The target was a PIN domain-containing protein from *Thermococcus*, and the binder was an antibody Fv made of a VH and a VL chain.

Target sequence: MRENTLLVVNTNVLFSFFGKSTTTRELIFLLSGRLISPKFAIEELYEHKNVIMKKARITPEDFESLISTLREHVMFVEEEFYAEFIPLALEITPDKDDVDFVALSLKINAPLWSNDKRLKEVDEIQVLTTKELLKILGIG
Starting design: VH: EVHLVESGGALVKPGGSLKLSCAASGFTLSNSYKSWVRQTPDKRLEWVATIEKILKFTYYPDSVKGQFTISRDNAKNTLYLQMSSLKSEDTAMYYCSIVDSSNTDYWGQGTSVTVSS VL: DVLMTQTPLSLPVSLGDQASISCKSSQSLVLSDGYSNLEWYLQKPGQSPKLLVYKVSNRYSGVPDRFSGSGSGTDFTLKISRVEAEDLGTYYCFQNLFNPYAFGGGTKLEIK

This is the structural model for those sequences.
């Protein structure tokens, strides 16, 4: 049986794609084709578009280009893919803003890439910080 | 010579426990994708456990989650399946399946588990 | 759970015939970017399963050209262009995208 492990990416990791840090951007490129996230995460990026553009000092055209690049490396899935796991995710997730990511992680047996240490308290899923991911990959 | 050899299959009563072994020789289990698959008497194949190669997490279907535990001992080059609270529906031939670091697939010949009163 | 349905359950053939085996999933196995993975296995009598095809259409090392996998979405096919005696046995499709990972029920390829 061959490996087909995916990695779920939360919104805060995706925000780092637009920032000055190259670590998250390099990991997203390295792990291209293995990354998955709820479509909700794209909506969150657009909701904070003005803040992101101001901090990153980019134009609206640059923002759209970076979103397009992000979509090339991360698979964004509709809620219907993981909807049957939302009730369980609501029960076990400390922060309701993380429920979609936890539900997706449960649906596809995929670890969740997040730096929120509260998510490590959710025993039903496997959570990796950026530091842990770098160590496993032998980069950092 | 490359071998995967499963062992530890037995006849057990319901509620019993077993620990299966899968010993590898001729290649190294470290940095490999490791799984257990069972074949029931009706020839249906069922996935029951995996340790992934890259992130090394373990996965189970809900049907055996909390009942089966996959583990390995890299020093002994051996994969294990600890089974507890066995039921008649756990009666099967149990195979280990390995994909090594060179992307070569290996399957053992299986070990038979029978759960019967 | 993703249900994997294989047809036919039994496929009698003469040597040299073309054979076609169907595998259907209850959910699409293709994600929004076209990512998909479906495997085909052959289990010969008295043997363990062996990989034939991975990622829908990629032949595993040493698998003859007469084997070809195809499909997308929910519908997948394994074709054998000229059946040989060594091809006889039971064929299983397998998905490892969605929990739980699941095999099809099998298709027995046998001589008429």
């Amino acid at each position: 049986m061959r490996e087909n492990t995916l990695l779920v990416v939360n919104t805060n990791v995706l925000f780092s794609f637009f920032g000055k840090s190259t670590t998250t951007r390099e990991l997203i490129f390295l792990l291209s084709g293995r990354l998955i996230s709820p479509k909700f995460a794209i909506e969150e990026l657009y909701e904070h578009k003005n803040v992101i553009m101001k901090k990153a000092r980019i134009t609206p055209e640059d923002f759209e280009s970076l979103i397009s690049t992000l979509r090339e490396h991360v698979m964004f899935v509709e809620e219907e893919f993981y909807a049957e796991f939302i009730p369980l995710a609501l029960e076990i997730t400390p922060d309701k803003d993380d429920v979609d990511f936890v539900a997706l992680s449960l649906k596809i047996n995929a670890p969740l890439w997040s730096n929120d240490k509260r998510l490590k308290e959710v025993d039903e899923i496997q959570v990796l910080t950026t530091k842990e991911l770098l160590k496993i990959l032998g980069i950092g | 010579e490359v071998h995967l050899v499963e062992s530890g299959g037995a006849l057990v009563k319901p509620g019993g426990s077993l620990k299966l072994s899968c010993a590898a020789s001729g290649f190294t289990l470290s940095n490999s994708y490791k799984s257990w698959v069972r074949q029931t008497p009706d020839k249906r194949l069922e996935w029951v456990a995996t340790i992934e190669k890259i992130l090394k997490f373990t996965y189970y279907p809900d049907s055996v989650k909390g009942q089966f535990t996959i583990s390995r001992d890299n020093a002994k080059n051996t994969l294990y399946l600890q089974m507890s609270s066995l039921k008649s529906e756990d009666t099967a031939m149990y195979y280990c399946s390995i994909v090594d670091s060179s992307n070569t697939d290996y399957w053992g010949q299986g070990t038979s588990v029978t759960v019967s009163s | 759970d993703v249900l994997m349905t294989q047809t036919p359950l039994s496929l009698p053939v003469s040597l040299g015939d073309q054979a076609s085996i169907s595998c259907k999933s209850s959910q699409s196995l293709v994600l929004s970017d076209g990512y998909s993975n479906l495997e085909w296995y052959l289990q010969k009598p008295g043997q363990s399963p062996k990989l034939l095809v991975y990622k829908v259409s990629n032949r595993y090392s040493g698998v003859p050209d007469r084997f070809s996998g195809s499909g997308s979405g929910t519908d997948f096919t394994l074709k054998i262009s000229r059946v040989e005696a060594e091809d006889l046995g039971t064929y299983y499709c397998f998905q490892n995208l969605f929990n739980p990972y699941a095999f099809g029920g099998g298709t027995k390829l046998e001589i008429k």

Residues are numbered sequentially along each chain, not by an antibody scheme. The starting design had no reliably modelled placement on the target, so its contacts could not be described. The structures and binding effects below are all computed, and only experiments could confirm them. Each variant was built on the reference, meaning the best design so far.

## Variant 1: CDR-H2, CDR-H3 and CDR-L3

The substitutions were VH K53->S + VH N103->D + VL N99->Q. What the old residues touched was unknown.

Together they were computed to be favorable, and the variant became the reference. In its modelled interface, VH S53 hydrogen-bonded to the target's E3 through its backbone and to E3 and R34 through its side chain. VH D103 formed a salt bridge and a backbone hydrogen bond with the target's R2, while VL Q99 hydrogen-bonded to N109 and lay against it. The opposite charges of D103 and R2 probably helped, though the three effects cannot be separated.

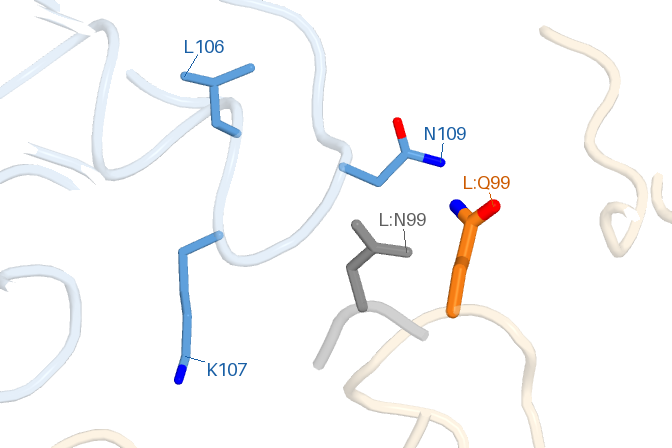
VL N99->Q beside the target's L106, K107 and N109, with the old side chain in gray, the new one in orange and target residues in blue. Dashes in these pictures mark polar contacts in a single prediction; the text counts only contacts that most of the models share.

## Variant 2: CDR-H1 and CDR-H2

This variant combined VH Y33->G + VH S35->D + VH S53->R. In the reference, Y33 lay across the target's M1, R2 and E3, S35 touched M1, and S53 bonded to E3 and R34.

The combination was computed to be strongly unfavorable, and the reference stayed. No dependable placement remained to compare. Glycine has no side chain to replace the tyrosine ring, which may be part of the reason.

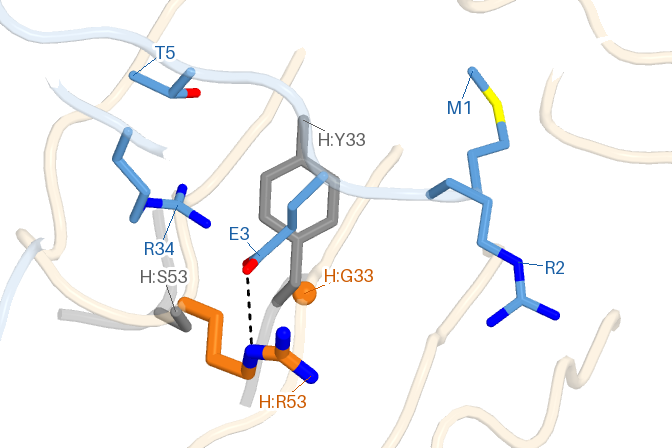
VH S53->R and Y33->G near the target's M1, R2, E3, T5 and R34.

## Variant 3: CDR-H1, CDR-L1 and CDR-L3

Here VH Y33->W was joined by VL L31->G + VL N96->S. VL L31 had nestled against the target's M75 and F81, and the side chain of VL N96 had hydrogen-bonded to the backbone of R2.

Computed binding became much less favorable, so the reference was kept. The pose was again uncertain. L31->G removed a hydrophobic side chain facing two hydrophobic target residues, a plausible contributor, but the variant does not isolate it from the tryptophan or serine.

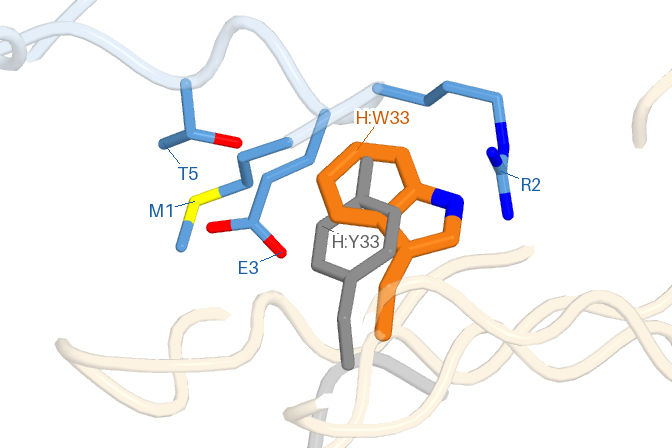
VH Y33->W near the target's M1, R2, E3 and T5.

## Variant 4: CDR-H1 and CDR-H2

The substitutions were VH S35->N + VH S53->T + VH Y59->F. S35 met the target's M1, S53 bonded to E3 and R34, and Y59 made only light contact with T5, N109 and P111.

The set was computed to be unfavorable, and the reference did not change. No trustworthy contacts were available for the new residues. Two of the changes enlarged a small serine, so crowding is possible but unproven.

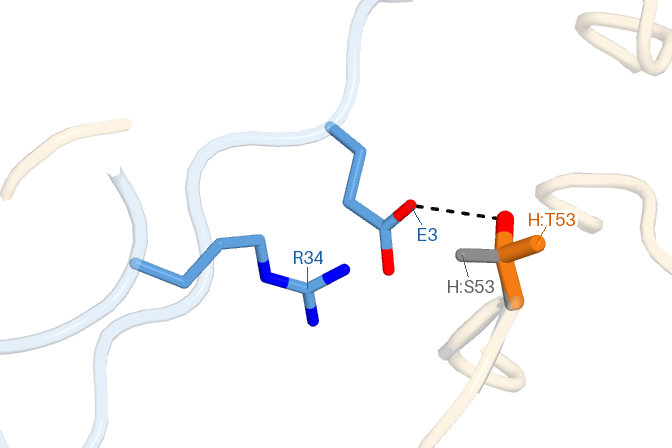
VH S53->T near the target's E3 and R34.

## Variant 5: CDR-H3 and CDR-L3

This variant carried VH S97->W + VL N96->H + VL Q99->T. The side chains of VH S97 and VL N96 had hydrogen-bonded to the backbones of the target's M1 and R2 respectively, and VL Q99 had engaged N109.

A strongly unfavorable effect was computed, leaving the reference in place. The model did not settle on a pose. Tryptophan is far larger than serine and may not have fitted beside M1, although either VL change could also have contributed.

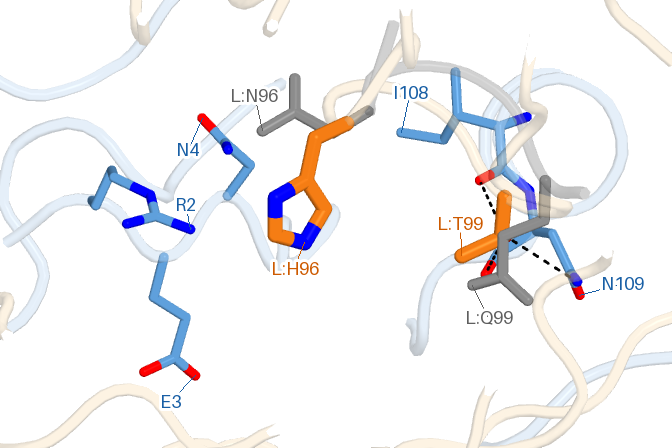
VL Q99->T and N96->H near the target's R2, E3, N4, I108 and N109.

## Variant 6: CDR-L3

A single substitution, VL F98->L, was made where the phenylalanine rested against the target's F81, K107 and I108.

It was computed to be favorable and became the reference. Leucine kept K107 and I108 but let go of F81. Elsewhere, VH V37 and W107 gained contact with M1, while VH E52 lost a hydrogen bond to T5 and VL Y41 lost contact with M1. The smaller side chain may have eased the fit, but this mixed exchange does not clearly explain the gain.

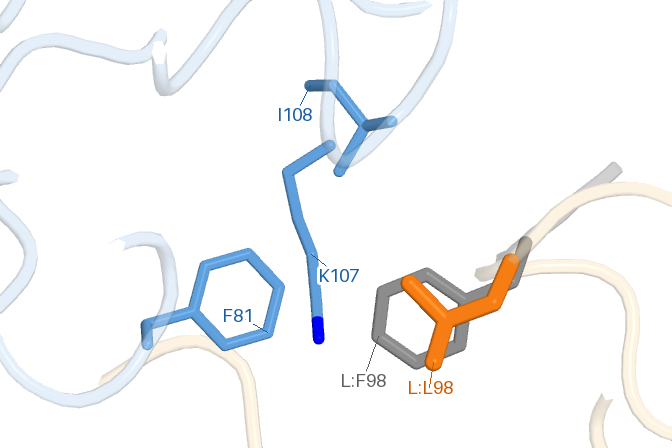
VL F98->L beside the target's F81, K107 and I108.

## Variant 7: CDR-L1

VL N37->I replaced an asparagine that hydrogen-bonded to the target's N4 and lay against it.

The effect was computed to be neutral, and the reference was retained. Isoleucine still touched N4 but, having a nonpolar side chain, could not hydrogen-bond to it. VH S53 gained a hydrogen bond to R34, and VL Q27 lost one to K107. Contact with N4 may matter more here than the lost bond.

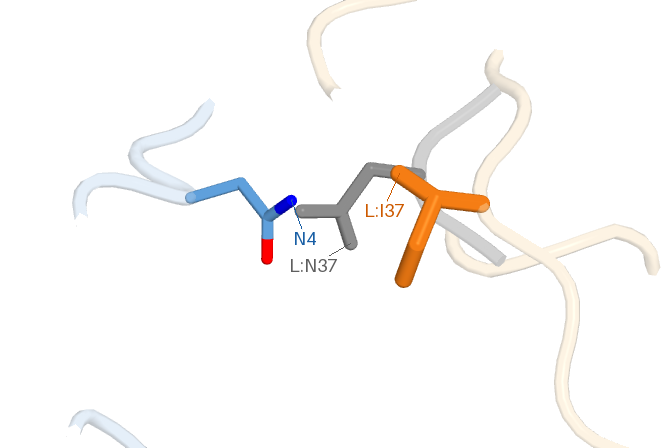
VL N37->I beside the target's N4.

## Variant 8: CDR-H1, CDR-H2, CDR-H3 and CDR-L3

Four substitutions were combined: VH Y33->R + VH E52->I + VH D105->S + VL L98->V. Y33 covered the target's M1, R2 and E3, E52 touched T5, D105 formed a salt bridge with R2, and L98 met K107 and I108.

The result was computed to be strongly unfavorable, and the reference remained. No firm pose emerged. Adding a positive charge near R2 while removing two negative ones probably suited this region poorly, though the share of each change is unknown.

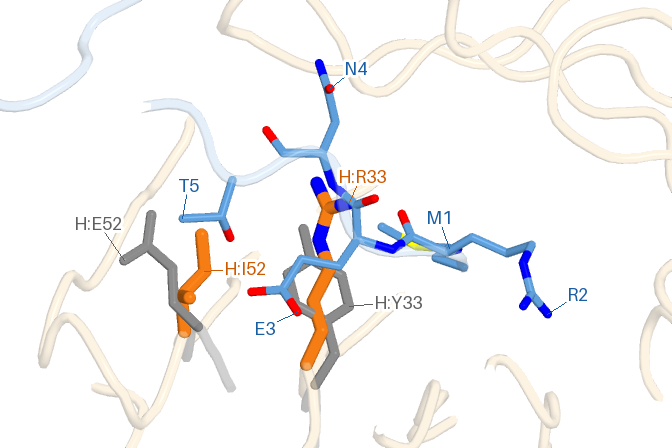
VH Y33->R and E52->I laid onto the earlier design's pose, near the target's M1, R2, E3, N4 and T5.

## Variant 9: CDR-H3, VL framework and CDR-L3

The next set was VH D103->E + VH D105->N + VL Y54->F + VL L98->F. Both aspartates had formed salt bridges with the target's R2, which VL Y54 also touched, and VL L98 lay against K107 and I108.

Binding was computed to be far less favorable, so the reference stood. E103 kept its salt bridge and backbone hydrogen bond to R2, and F54 still met R2. F98 reached F81 as well as K107 and I108. N105 bonded instead to the backbone of M1, while VH W107 lost M1. Loss of the D105 charge may have hurt, but so many surviving contacts leave the size of the drop unexplained.

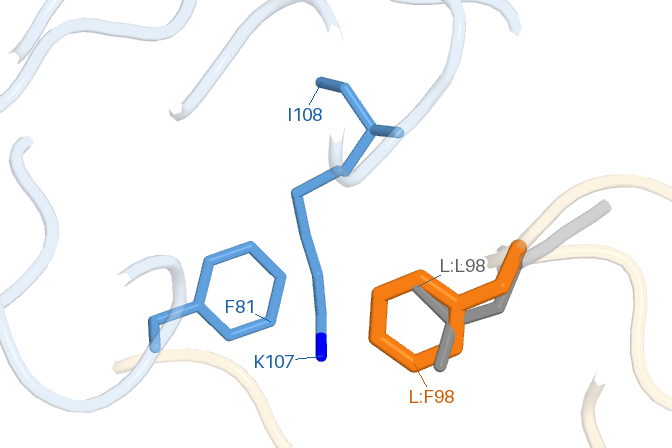
VL L98->F beside the target's F81, K107 and I108.

## Variant 10: CDR-H1, CDR-H2 and CDR-L1

This variant joined VH L29->I + VH F57->N + VH T58->I + VL S32->N. F57 lay against the target's P111, Q126 and L128, and S32 grazed M75, F76 and V77. L29 and T58 had no steady target contact.

The group was computed to be strongly favorable and became the reference. N57 hydrogen-bonded to Q126, and VL N32 settled against M75. VH E52 regained its bond to T5, and the unchanged VH I54 gained contact with E3, including a backbone hydrogen bond, while VL L31 lost I36. Pairing polar N57 with polar Q126 may have helped, but no single change can be credited.

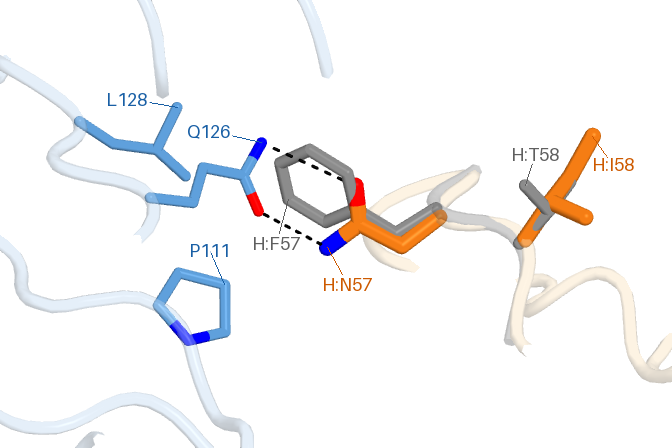
VH F57->N and T58->I near the target's P111, Q126 and L128.

## Variant 11: CDR-L3

VL F94->G was tested alone, at a phenylalanine resting on the target's M1.

It was computed to be strongly unfavorable, and the reference was unchanged. G94 scarcely reached M1, VH V37 and W47 also lost it, and VH I54 lost its backbone bond to E3. A new contact between VH Y59 and N109 did not compensate. The likely cause was loss of the large hydrophobic ring beside M1.

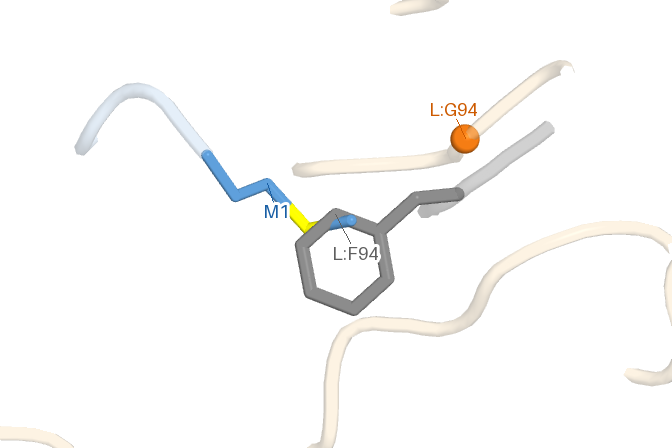
VL F94->G beside the target's M1.

## Variant 12: CDR-H3

VH D105->R reversed the charge of a residue that formed a salt bridge with the target's R2.

The substitution was computed to be unfavorable, and the reference was kept. R105 still touched R2, but as a like charge, which probably explains much of the loss. VH Y33 and VL Y101 gained hydrogen bonds to N4, and VL N96 gained contact with it. Against that, VH Y33, S97 and W107 all lost contacts with M1.

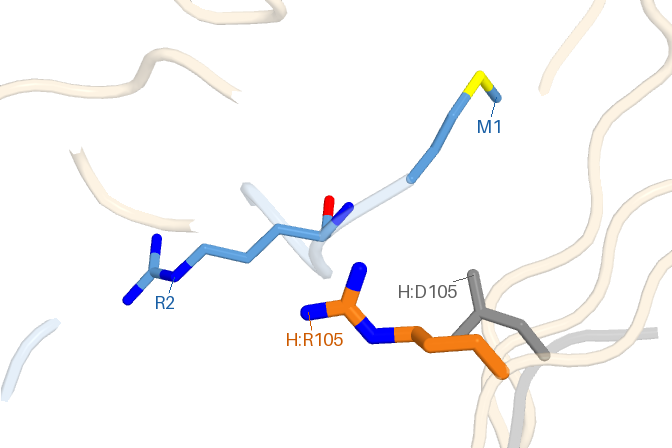
VH D105->R near the target's M1 and R2.

## Variant 13: CDR-L1 and VL framework

The substitutions were VL L31->R + VL Y35->D + VL Y54->W. L31 faced the target's M75 and F81, Y35 bonded to N4 and touched M75, and Y54 met R2.

Together they were computed to be strongly unfavorable, so the reference held. The variant's placement was unclear. Charged side chains were probably poor replacements beside hydrophobic M75 and F81, although Y54->W was not separated from them.

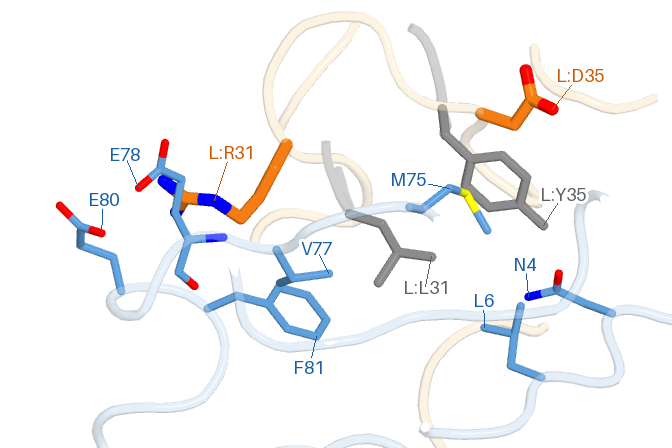
VL L31->R and Y35->D laid onto the earlier design's pose, near the target's N4, L6, M75, V77, E78, E80 and F81.

## Variant 14: CDR-H2, CDR-L1 and CDR-L3

This variant contained VH S53->K + VL S28->T + VL L97->S + VL L98->I. S53 bonded to the target's E3 through both backbone and side chain, S28 lightly touched F81, L97 lay against F81, and L98 against K107.

A large unfavorable effect was computed, and the reference stayed. The new contacts could not be read with confidence. Polar serine was probably a weak substitute for leucine beside F81, and lysine's charge attraction to E3 was not enough to rescue the set.

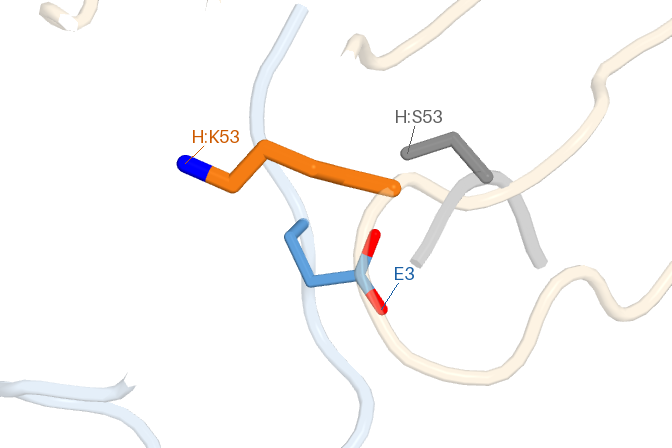
VH S53->K beside the target's E3.

## Variant 15: CDR-H1, CDR-H2 and CDR-L3

Here VH Y33->I + VH L55->F + VL L98->F were combined. Y33 covered the target's M1, R2 and E3, L55 met T5 and P111, and L98 met K107.

The combination was computed to be strongly unfavorable, and the reference did not move. I33 kept R2 and E3 but lost M1. F55 reached T5, L7, L31 and L133, F98 reached F81, K107 and I108, VH V99 gained M1 and R2, and VL N32 gained V77. Yet VH E52 lost its bond to T5, and VH I54 lost E3. The larger side chains may have disturbed this neighboring loop.

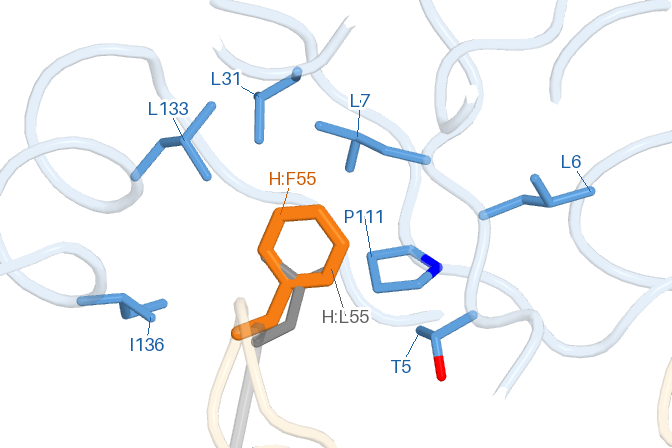
VH L55->F near the target's T5, L6, L7, L31, P111, L133 and I136.

## Variant 16: CDR-H2

VH E52->Q changed a residue that hydrogen-bonded to the target's T5 and lay against it, despite sitting near the like-charged E3.

It was computed to be strongly unfavorable, and the reference remained. Q52 still touched T5 but lost the hydrogen bond. VH I54 lost its contacts with E3 and T5, while VL L31 gained I36. Removing the like charge might have been expected to help, so the lost CDR-H2 contacts are the likelier explanation.

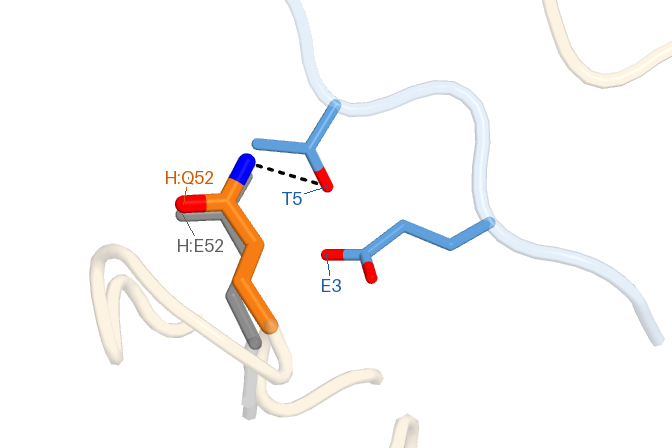
VH E52->Q near the target's E3 and T5.

## The best design and what this target wants

The best design was the one reached at variant 10, computed to be far more favorable than the start.

Final design: VH: EVHLVESGGALVKPGGSLKLSCAASGFTISNSYKSWVRQTPDKRLEWVATIESILKNIYYPDSVKGQFTISRDNAKNTLYLQMSSLKSEDTAMYYCSIVDSSDTDYWGQGTSVTVSS VL: DVLMTQTPLSLPVSLGDQASISCKSSQSLVLNDGYSNLEWYLQKPGQSPKLLVYKVSNRYSGVPDRFSGSGSGTDFTLKISRVEAEDLGTYYCFQNLLQPYAFGGGTKLEIK

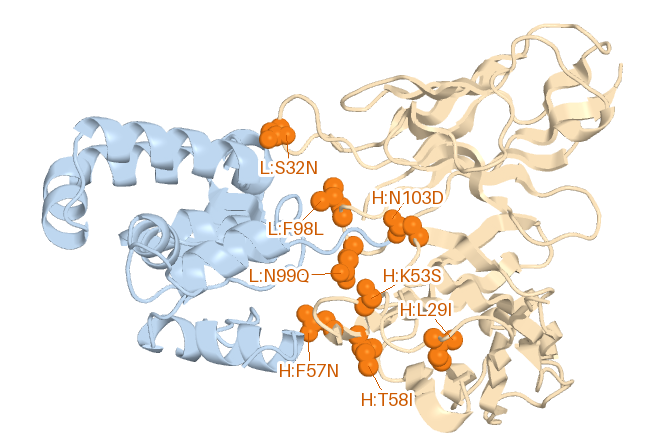
The whole final complex, with the target in pale blue, the binder in pale orange and side chains that differ from the start as orange spheres.

The predictions favor a binder that encloses the target's first few residues. M1 wants a hydrophobic, largely aromatic surround. VL F94 is the clearest case, since its loss was tested alone, with VH Y33, V37, W47 and W107 alongside. Every set that replaced Y33 fared much worse, but always with other changes.

R2 wants negative charge. Reversing VH D105 alone was unfavorable, and D103 adds a second salt bridge. At E3 and T5, the predictions favor small S53, whose larger replacements failed only in combinations, and E52, whose change to glutamine failed alone.

Beside M75 and F81, they favor hydrophobic VL L31 and L97, with support from VL Y35, though again only from grouped changes. At VL 98, leucine beat phenylalanine in a direct test, while valine and isoleucine appeared only in losing sets. Polar VL Q99 and VH N57 suit N109 and Q126, and VL 37 tolerates either asparagine or isoleucine.

The things to avoid are positive charge facing R2, an emptied aromatic site at M1, and charged or missing side chains against the hydrophobic patch. More contacts alone did not ensure a better prediction.